The target is a YbjN domain-containing protein from Bacteroides.

Target sequence: MKTVDKAFEILRNEGFVPKQEEFGISFKYQMATVLMLDNENDENFFNMVLPYIYEVDEENELDVLRAVNKINNEMKVVKLVVNEGNVWVCFEAEIEPEAVMEELVRFAVPTVCEARVRFYDALKNSENA

Starting binder sequence: RELGLSPDEPLTEEQIREIIEEKFGLDPDSPAFQRDLDLIMSHNEIFRKLFLDALEEAKEGRPDFSFDRFRRELEAQ

The predicted pose of the binder on its target:
């Protein structure tokens, strides 16, 4: 059973309303849209992202990159990247087939959201500096 | 427009249900939905202030609501 299929059932059991997508699954969590991306080459790859959390343009690019770097230095297991003119939060892991998926999902979802919160806080502090 | 939020008025149960379903992504028939509804109804003022702040940040491209932050605010009471 693919990682995304296991996560779909776990999210439903938690009370969320995940949707099947061509790329994997999507669901809402506390005003965030969370995606899990299916890896057709590795069914044991856990790939959770928050896409498009902040638009990057010429005016804000330096401030954005500084905030991205700050959060990447502070947090483990997640990374922020600039992709397609936007910031993404990524939680990526190769997992064992016998991994406790419920625990991983319960950890990953709030972790990607915490990274987003810290990123926005870092941006607000730089704007006030 | 459906929410009709007022900075000075408590949120109605209908408004809170819509927030939990549409913004927080919980199935209205789930135990998690009911637990959040009960908690928010019991602490309407604190939730309203945090949620309105989150909506304002969302207009700036920074949606920033955390139910954990809400719970932490309640524990600080």
């Amino acid at each position: 059973m693919k990682t995304v299929d296991k996560a779909f059932e776990i999210l439903r059991n938690e009370g969320f309303v995940p949707k099947q997508e061509e790329f994997g699954i999507s669901f809402k969590y506390q005003m965030a849209t969370v995606l899990m991306l299916d890896n057709e080459n590795d069914e044991n790859f856990f790939n959770m992202v928050l896409p498009y959390i902040y638009e990057v343009d010429e005016e804000n690019e330096l401030d954005v990159l500084r905030a991205v770097n700050k959060i990447n230095n502070e947090m483990k297991v997640v990374k922020l990247v600039v992709n397609e003119g936007n910031v993404w939060v990524c939680f990526e892991a190769e997992i064992e087939p016998e991994a406790v998926m419920e625990e991983l999902v319960r950890f990953a979802v709030p972790t990607v959201c915490e990274a987003r919160v810290r990123f926005y806080d870092a941006l607000k502090n730089s704007e006030n500096a | 427009r459906e929410l009709g939020l007022s900075p000075d008025e408590p949120l109605t149960e209908e408004q809170i249900r819509e927030i939990i379903e549409e913004k927080f992504g919980l199935d209205p028939d789930s135990p998690a939905f009911q637990r959040d509804l009960d908690l928010i109804m019991s602490h309407n003022e604190i939730f309203r202030k945090l949620f309105l702040d989150a909506l304002e940040e969302a207009k700036e491209g920074r949606p920033d609501f955390s139910f954990d932050r809400f719970r932490r605010e309640l524990e600080a009471q």

All structures and binding outcomes here are predicted, and none is measured.

The first mutant of the binder is K23E+D64T. Lys23 makes a backbone-to-backbone hydrogen bond with target Met31, while Asp64 rests on target Tyr120, close to the like charge of target Asp121. The double mutation is predicted to spare affinity for the target, and the starting design remains the parent sequence. Glu23 keeps the backbone bond and Thr64 keeps the packing. Binder Ala54 settles against target Met31 and binder Glu57 gains a salt bridge to target Lys124, but binder Pro63 loses its hydrogen bond to target Arg116, so gains and losses may cancel.

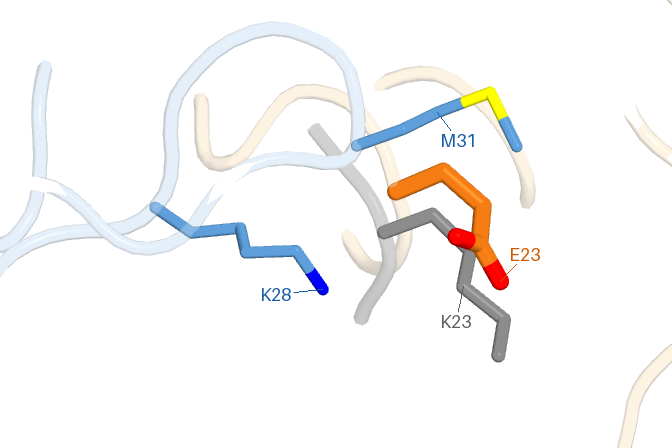
K23E beside target Lys28 and Met31, with the old side chain in gray, the new one in orange and target residues in blue. The close-ups each come from a single predicted structure, whose polar contacts are dashed; only those that persist from model to model count as bonds in the text.

K23V+L26Y changes Lys23 again, along with Leu26, a loop residue lying against target Gly15 and Phe16. This variant is expected to bind less tightly than the parent sequence. It has no reliable placement on the target, so its new contacts cannot be read. Valine's branched side chain may suit the first helix poorly, or tyrosine may be too large for the loop site.

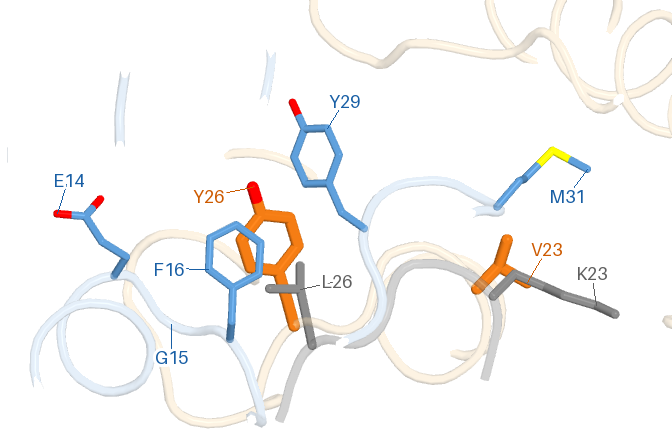
K23V+L26Y near target Gly15, Phe16 and Met31.

In A54M+R62V, Ala54 starts out just grazing target Met31, whereas Arg62 lies across target Tyr54, Tyr120 and Lys124 and forms a salt bridge with target Glu127. Predicted affinity after these swaps is greatly reduced, and the binding position becomes uncertain. Valine is probably too short to cover the same surface, though methionine at 54 could also crowd the interface.

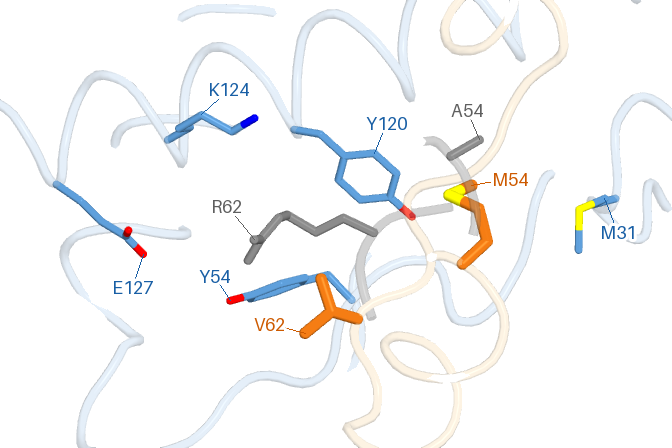
A54M+R62V with target Met31, Tyr54, Tyr120, Lys124 and Glu127.

R62F+R69P replaces that same arginine and Arg69, which brushes target Val117 from the binder's fourth helix. The mutation is predicted to compromise affinity, and no dependable complex emerges. Proline lacks the backbone NH that helices use for hydrogen bonding, so it may be at fault whether or not phenylalanine fits.

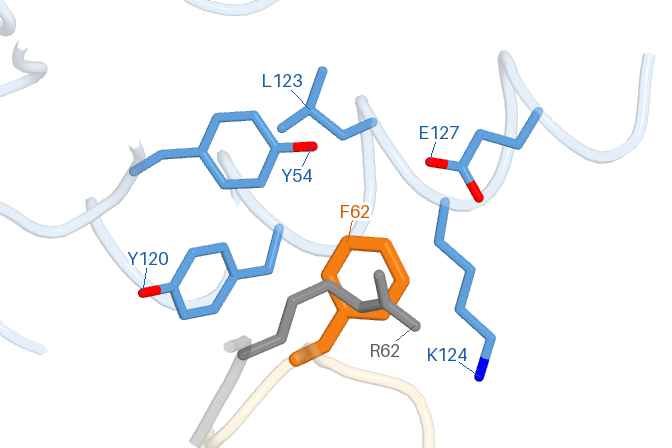
R62F among target Tyr54, Tyr120, Leu123, Lys124 and Glu127.

The next mutant is E57Q+P63I. Glu57 lightly touches target Lys124, and Pro63 sits against target Met31 and Tyr120 while its backbone bonds to target Arg116. The variant should, by prediction, bind less tightly than the parent sequence. Its contacts are uncertain, but a bulky isoleucine could distort the loop, and glutamine gives up a charge that complements the target lysine.

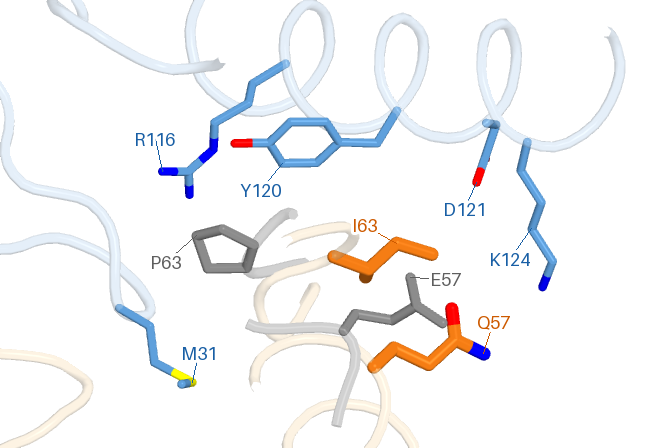
E57Q+P63I near target Met31, Arg116, Tyr120 and Lys124.

E2L+K23G alters Glu2, which has no lasting target contact, and Lys23, the backbone partner of target Met31. Computed affinity after the pair is sharply reduced, with no convincing bound arrangement. Glycine can make the same backbone bond in principle, but its flexibility may loosen the helix that presents it.

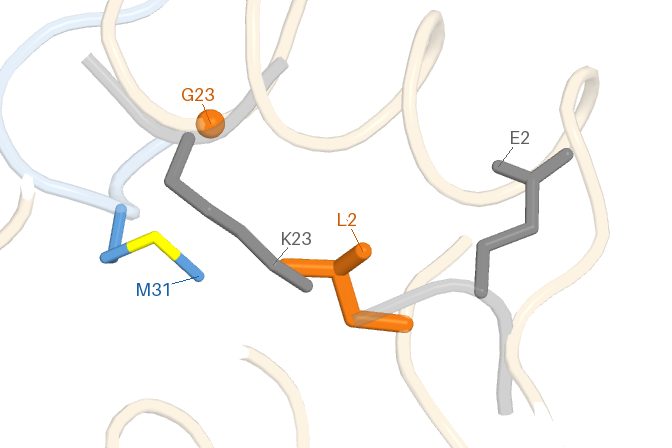
E2L+K23G shown with target Met31.

F51L+S66L involves Phe51, which leans on target Met31 from the third helix, and Ser66, a loop residue skimming target Gln30. The mutation is predicted to compromise affinity severely. Without a trustworthy complex, the cause stays open: leucine may fit poorly at 51, or it may overfill the space at 66.

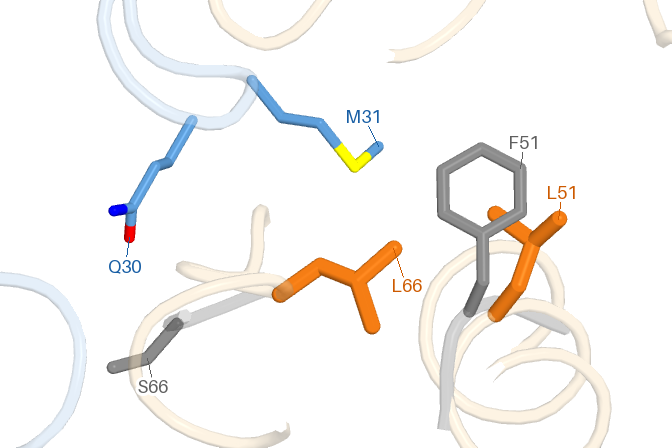
F51L+S66L laid onto the parent sequence's pose, beside target Gln30 and Met31.

In G25A+S30Y, Gly25 passes lightly over target Gly15, Phe16, Val17 and Lys28, and Ser30 just reaches target Gly15. This variant is expected to bind far less tightly than the parent sequence, and it cannot be placed with confidence. Both swaps add bulk to a loop running close to the target, and the turn at 25 may need backbone angles that only glycine adopts easily.

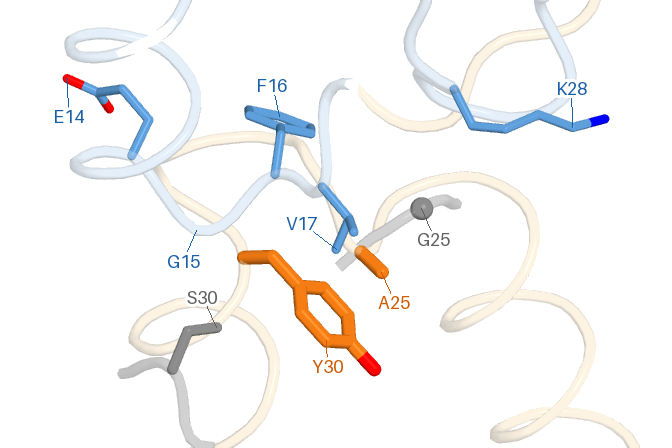
G25A+S30Y laid onto the parent sequence's pose, near target Gly15, Phe16, Val17 and Lys28.

F65Y+F67Y adds a hydroxyl to each of two rings. Phe65 contacts target Met31, and Phe67 lies against target Gln30 and bonds to it through the backbone. Predicted affinity after these swaps is greatly reduced, leaving no clear binding mode. One or both rings may occupy snug, nonpolar spaces where a hydroxyl finds neither room nor a partner.

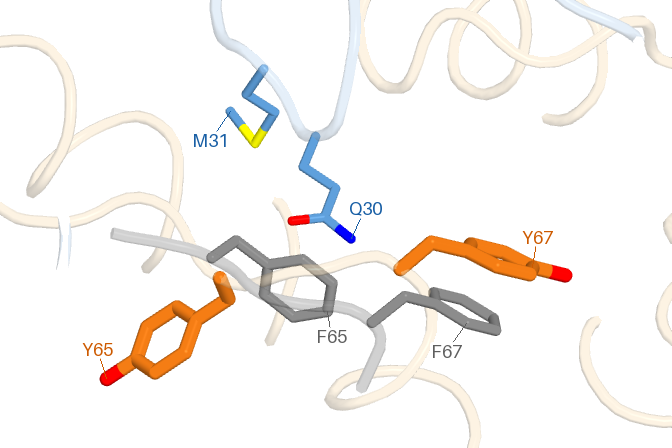
F65Y+F67Y beside target Gln30 and Met31.

D27T+R62N changes Asp27, whose backbone bonds to that of target Gly15, and Arg62 on the patch around target Tyr54 and Tyr120. The mutation is predicted to weaken binding, and the new contacts are unresolved. Short, polar asparagine probably cannot replace the packing of arginine's long carbon chain, although threonine might also disturb its own loop.

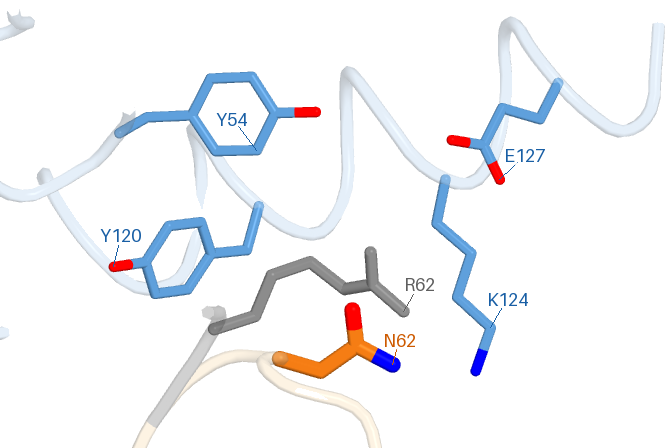
R62N with target Tyr54, Tyr120, Lys124 and Glu127.

P63G+D64A trims two loop neighbors. Pro63 touches target Met31 and Tyr120 and bonds to target Arg116, while Asp64 sits on target Tyr120 near target Asp121. The variant is expected to bind far more tightly than the parent sequence, and it takes over that role. Gly63 gives up the packing but keeps the backbone bond, Ala64 still meets the tyrosine, and binder Ala54 now presses on target Met31. Removing the charge repulsion plausibly helps, and glycine may let the loop settle. D64T also removed that charge in a mutant with no net gain, so charge may be only part of the explanation.

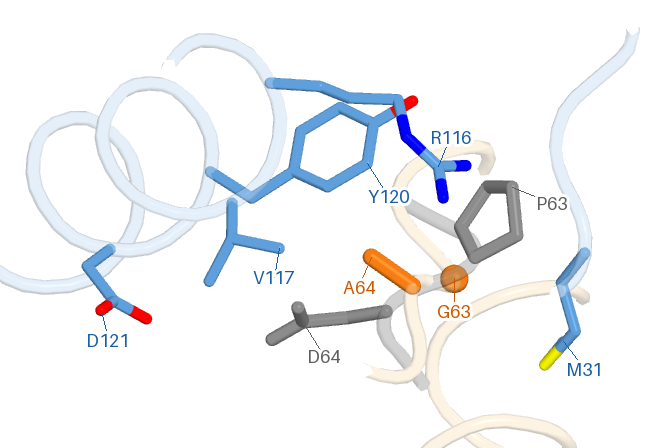
P63G+D64A near target Met31, Arg116, Tyr120 and Asp121.

K23Y+E60D swaps Lys23, still backbone-bonded to target Met31, and Glu60, which grazes target Tyr54. Modelled affinity after the pair is greatly reduced, and no reliable complex forms. An aromatic ring may be unwelcome at 23, and aspartate supports a helix less well than the glutamate it replaces.

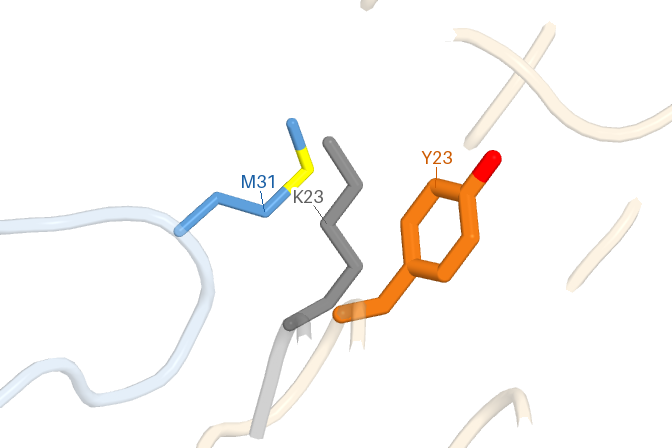
K23Y beside target Met31.

A64Q+E73A changes Ala64, on target Tyr120, and Glu73, which makes no steady contact. The mutation is predicted to compromise affinity. Gln64 lies against target Val117 instead of the tyrosine, and binder Phe65 gains a backbone-to-backbone bond with target Gln30. The longer side chain may shift the loop unfavorably, a reminder that an extra hydrogen bond need not improve a design.

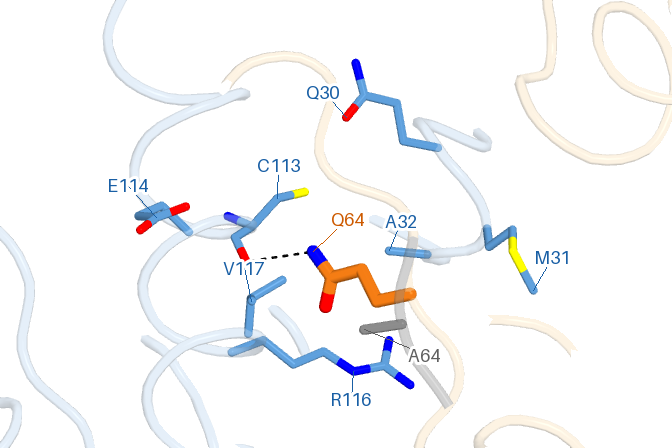
A64Q with target Gln30, Met31, Arg116 and Val117.

L5V+R62M pairs a swap at Leu5, which has no steady target partner, with one at Arg62, which spans target Tyr54, Tyr120 and Lys124 and pairs with target Glu127. This variant should, by prediction, bind more tightly than the parent sequence, and both swaps carry forward. Met62 loses the salt bridge but keeps the packing and adds target Leu123. A long, flexible, nonpolar chain seems to suit this patch. Valine and asparagine lack its reach and phenylalanine its flexibility, though each came with a different second swap and an earlier parent sequence.

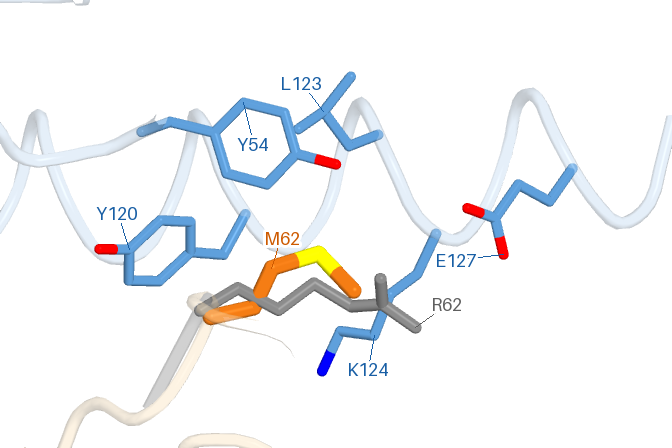
R62M among target Tyr54, Tyr120, Leu123, Lys124 and Glu127.

In F24Y+S66D, Phe24 rests against target Gln30, and Ser66 lightly touches target Gln30 and Val117. Predicted affinity after these swaps is sharply reduced, with no settled placement on the target. Burying either a new hydroxyl or a new charge could be costly, and aspartate, like leucine before it, may simply be too large at 66.

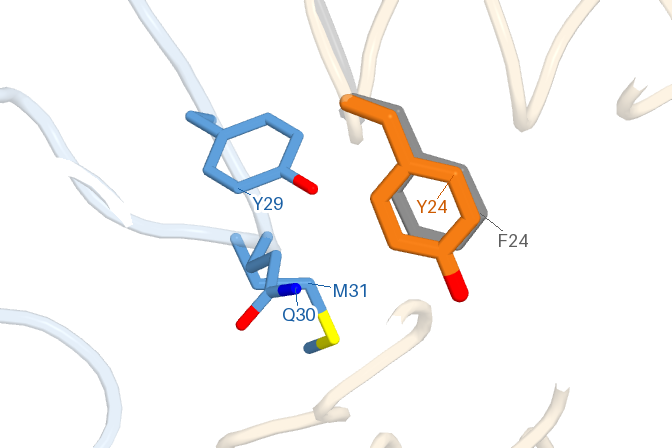
F24Y near target Tyr29, Gln30 and Met31.

G25F+E57T replaces Gly25, which skims target Gly15, Phe16, Val17 and Lys28, and Glu57, which by now lies against target Lys124 in a salt bridge. The mutation is predicted to compromise affinity severely, and the bound arrangement is uncertain. As with alanine, a side chain at 25 may not fit, while threonine cannot supply the charge for the salt bridge.

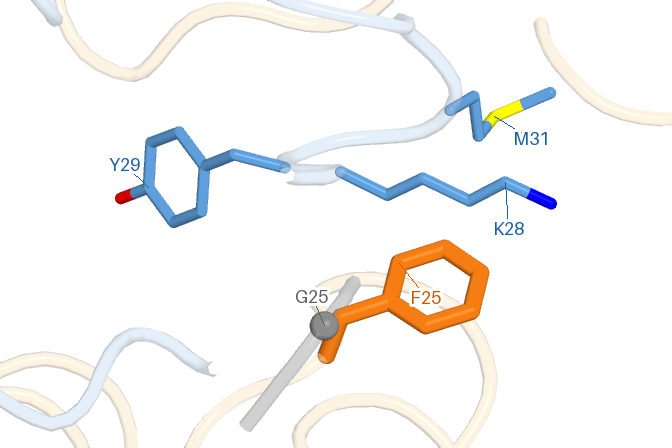
G25F with target Lys28, Tyr29 and Met31.

R48A+F51I changes two residues of the third helix: Arg48, with no lasting target contact, and Phe51, against target Met31. The variant is expected to bind more tightly than the parent sequence and replaces it. Ala48 makes no steady contact either, and Ile51 only brushes the methionine, so the contacts do not explain the gain. A ring at 51 appears dispensable, which casts more suspicion on S66L in the earlier F51L+S66L mutant.

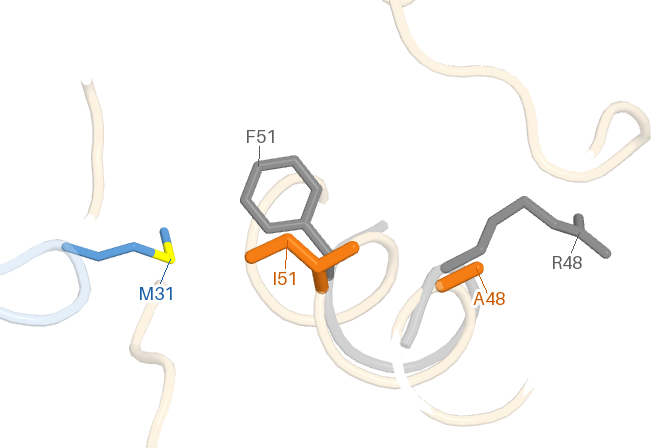
R48A+F51I shown with target Met31.

L11V+K23L alters Leu11, which has no steady contact, and Lys23, with its backbone bond to target Met31. Computed affinity after the pair is greatly reduced, and no dependable complex results. Leucine favors helices, so helix stability alone cannot account for every loss involving position 23. A long, charged side chain may be preferred there, although Val11 could also upset the binder's own packing.

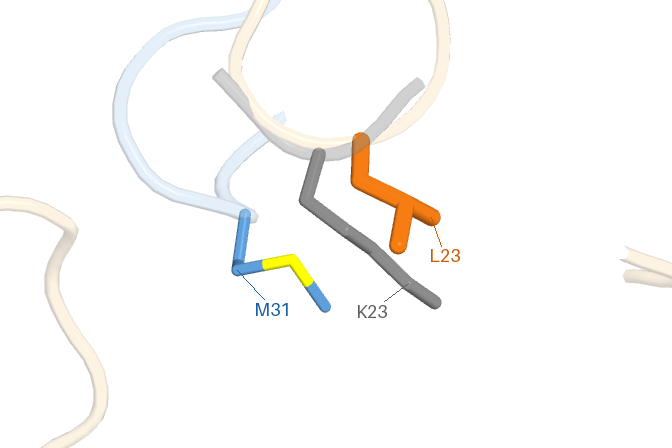
K23L beside target Met31.

The best design overall is the one made by R48A+F51I. It carries L5V+R48A+F51I+R62M+P63G+D64A and is predicted to bind far more tightly than the starting design, with a confidently modelled interface.

Final binder sequence: RELGVSPDEPLTEEQIREIIEEKFGLDPDSPAFQRDLDLIMSHNEIFAKLILDALEEAKEGMGAFSFDRFRRELEAQ

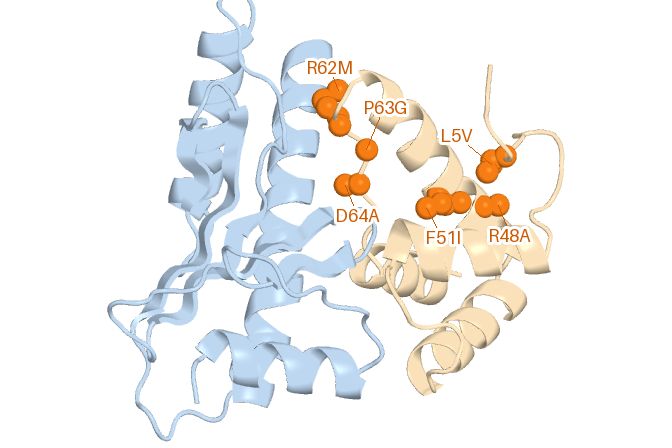
The final complex, with the target in pale blue, the binder in pale orange and side chains that differ from the start as orange spheres.

The predictions favor a binder that brings its backbone close to this target. In the final design, binder Lys23, Gly25 and Asp27 bond to the backbones of target Met31, Val17 and Gly15, respectively, while the backbones of binder Gly63 and Phe67 bond to target Arg116 and Gln30. Nonpolar side chains surround these bonds: binder Phe24 and Phe67 on target Gln30, binder Ala54 and Phe65 on target Met31, and binder Leu26 on target Gly15 and Phe16.

Against target Tyr54, Tyr120, Leu123 and Lys124, they favor a flexible, nonpolar methionine at binder position 62, followed by small, uncharged residues at 63 and 64. Complementary charges complete the interface, pairing binder Asp27 with target Arg12, binder Glu57 with target Lys124, and binder Arg69 with target Glu114 and Asp121.

Because every mutant carries two swaps, advice about any single binder position is an inference. With that limit, the predictions argue against glycine or hydrophobic residues at 23, added bulk at 25 or 66, tyrosine in place of the phenylalanines at 24, 65 and 67, and loss of the charge at 57. They also discourage short side chains at 62, bulky ones at 63, acidic or long ones at 64, and proline in the fourth helix.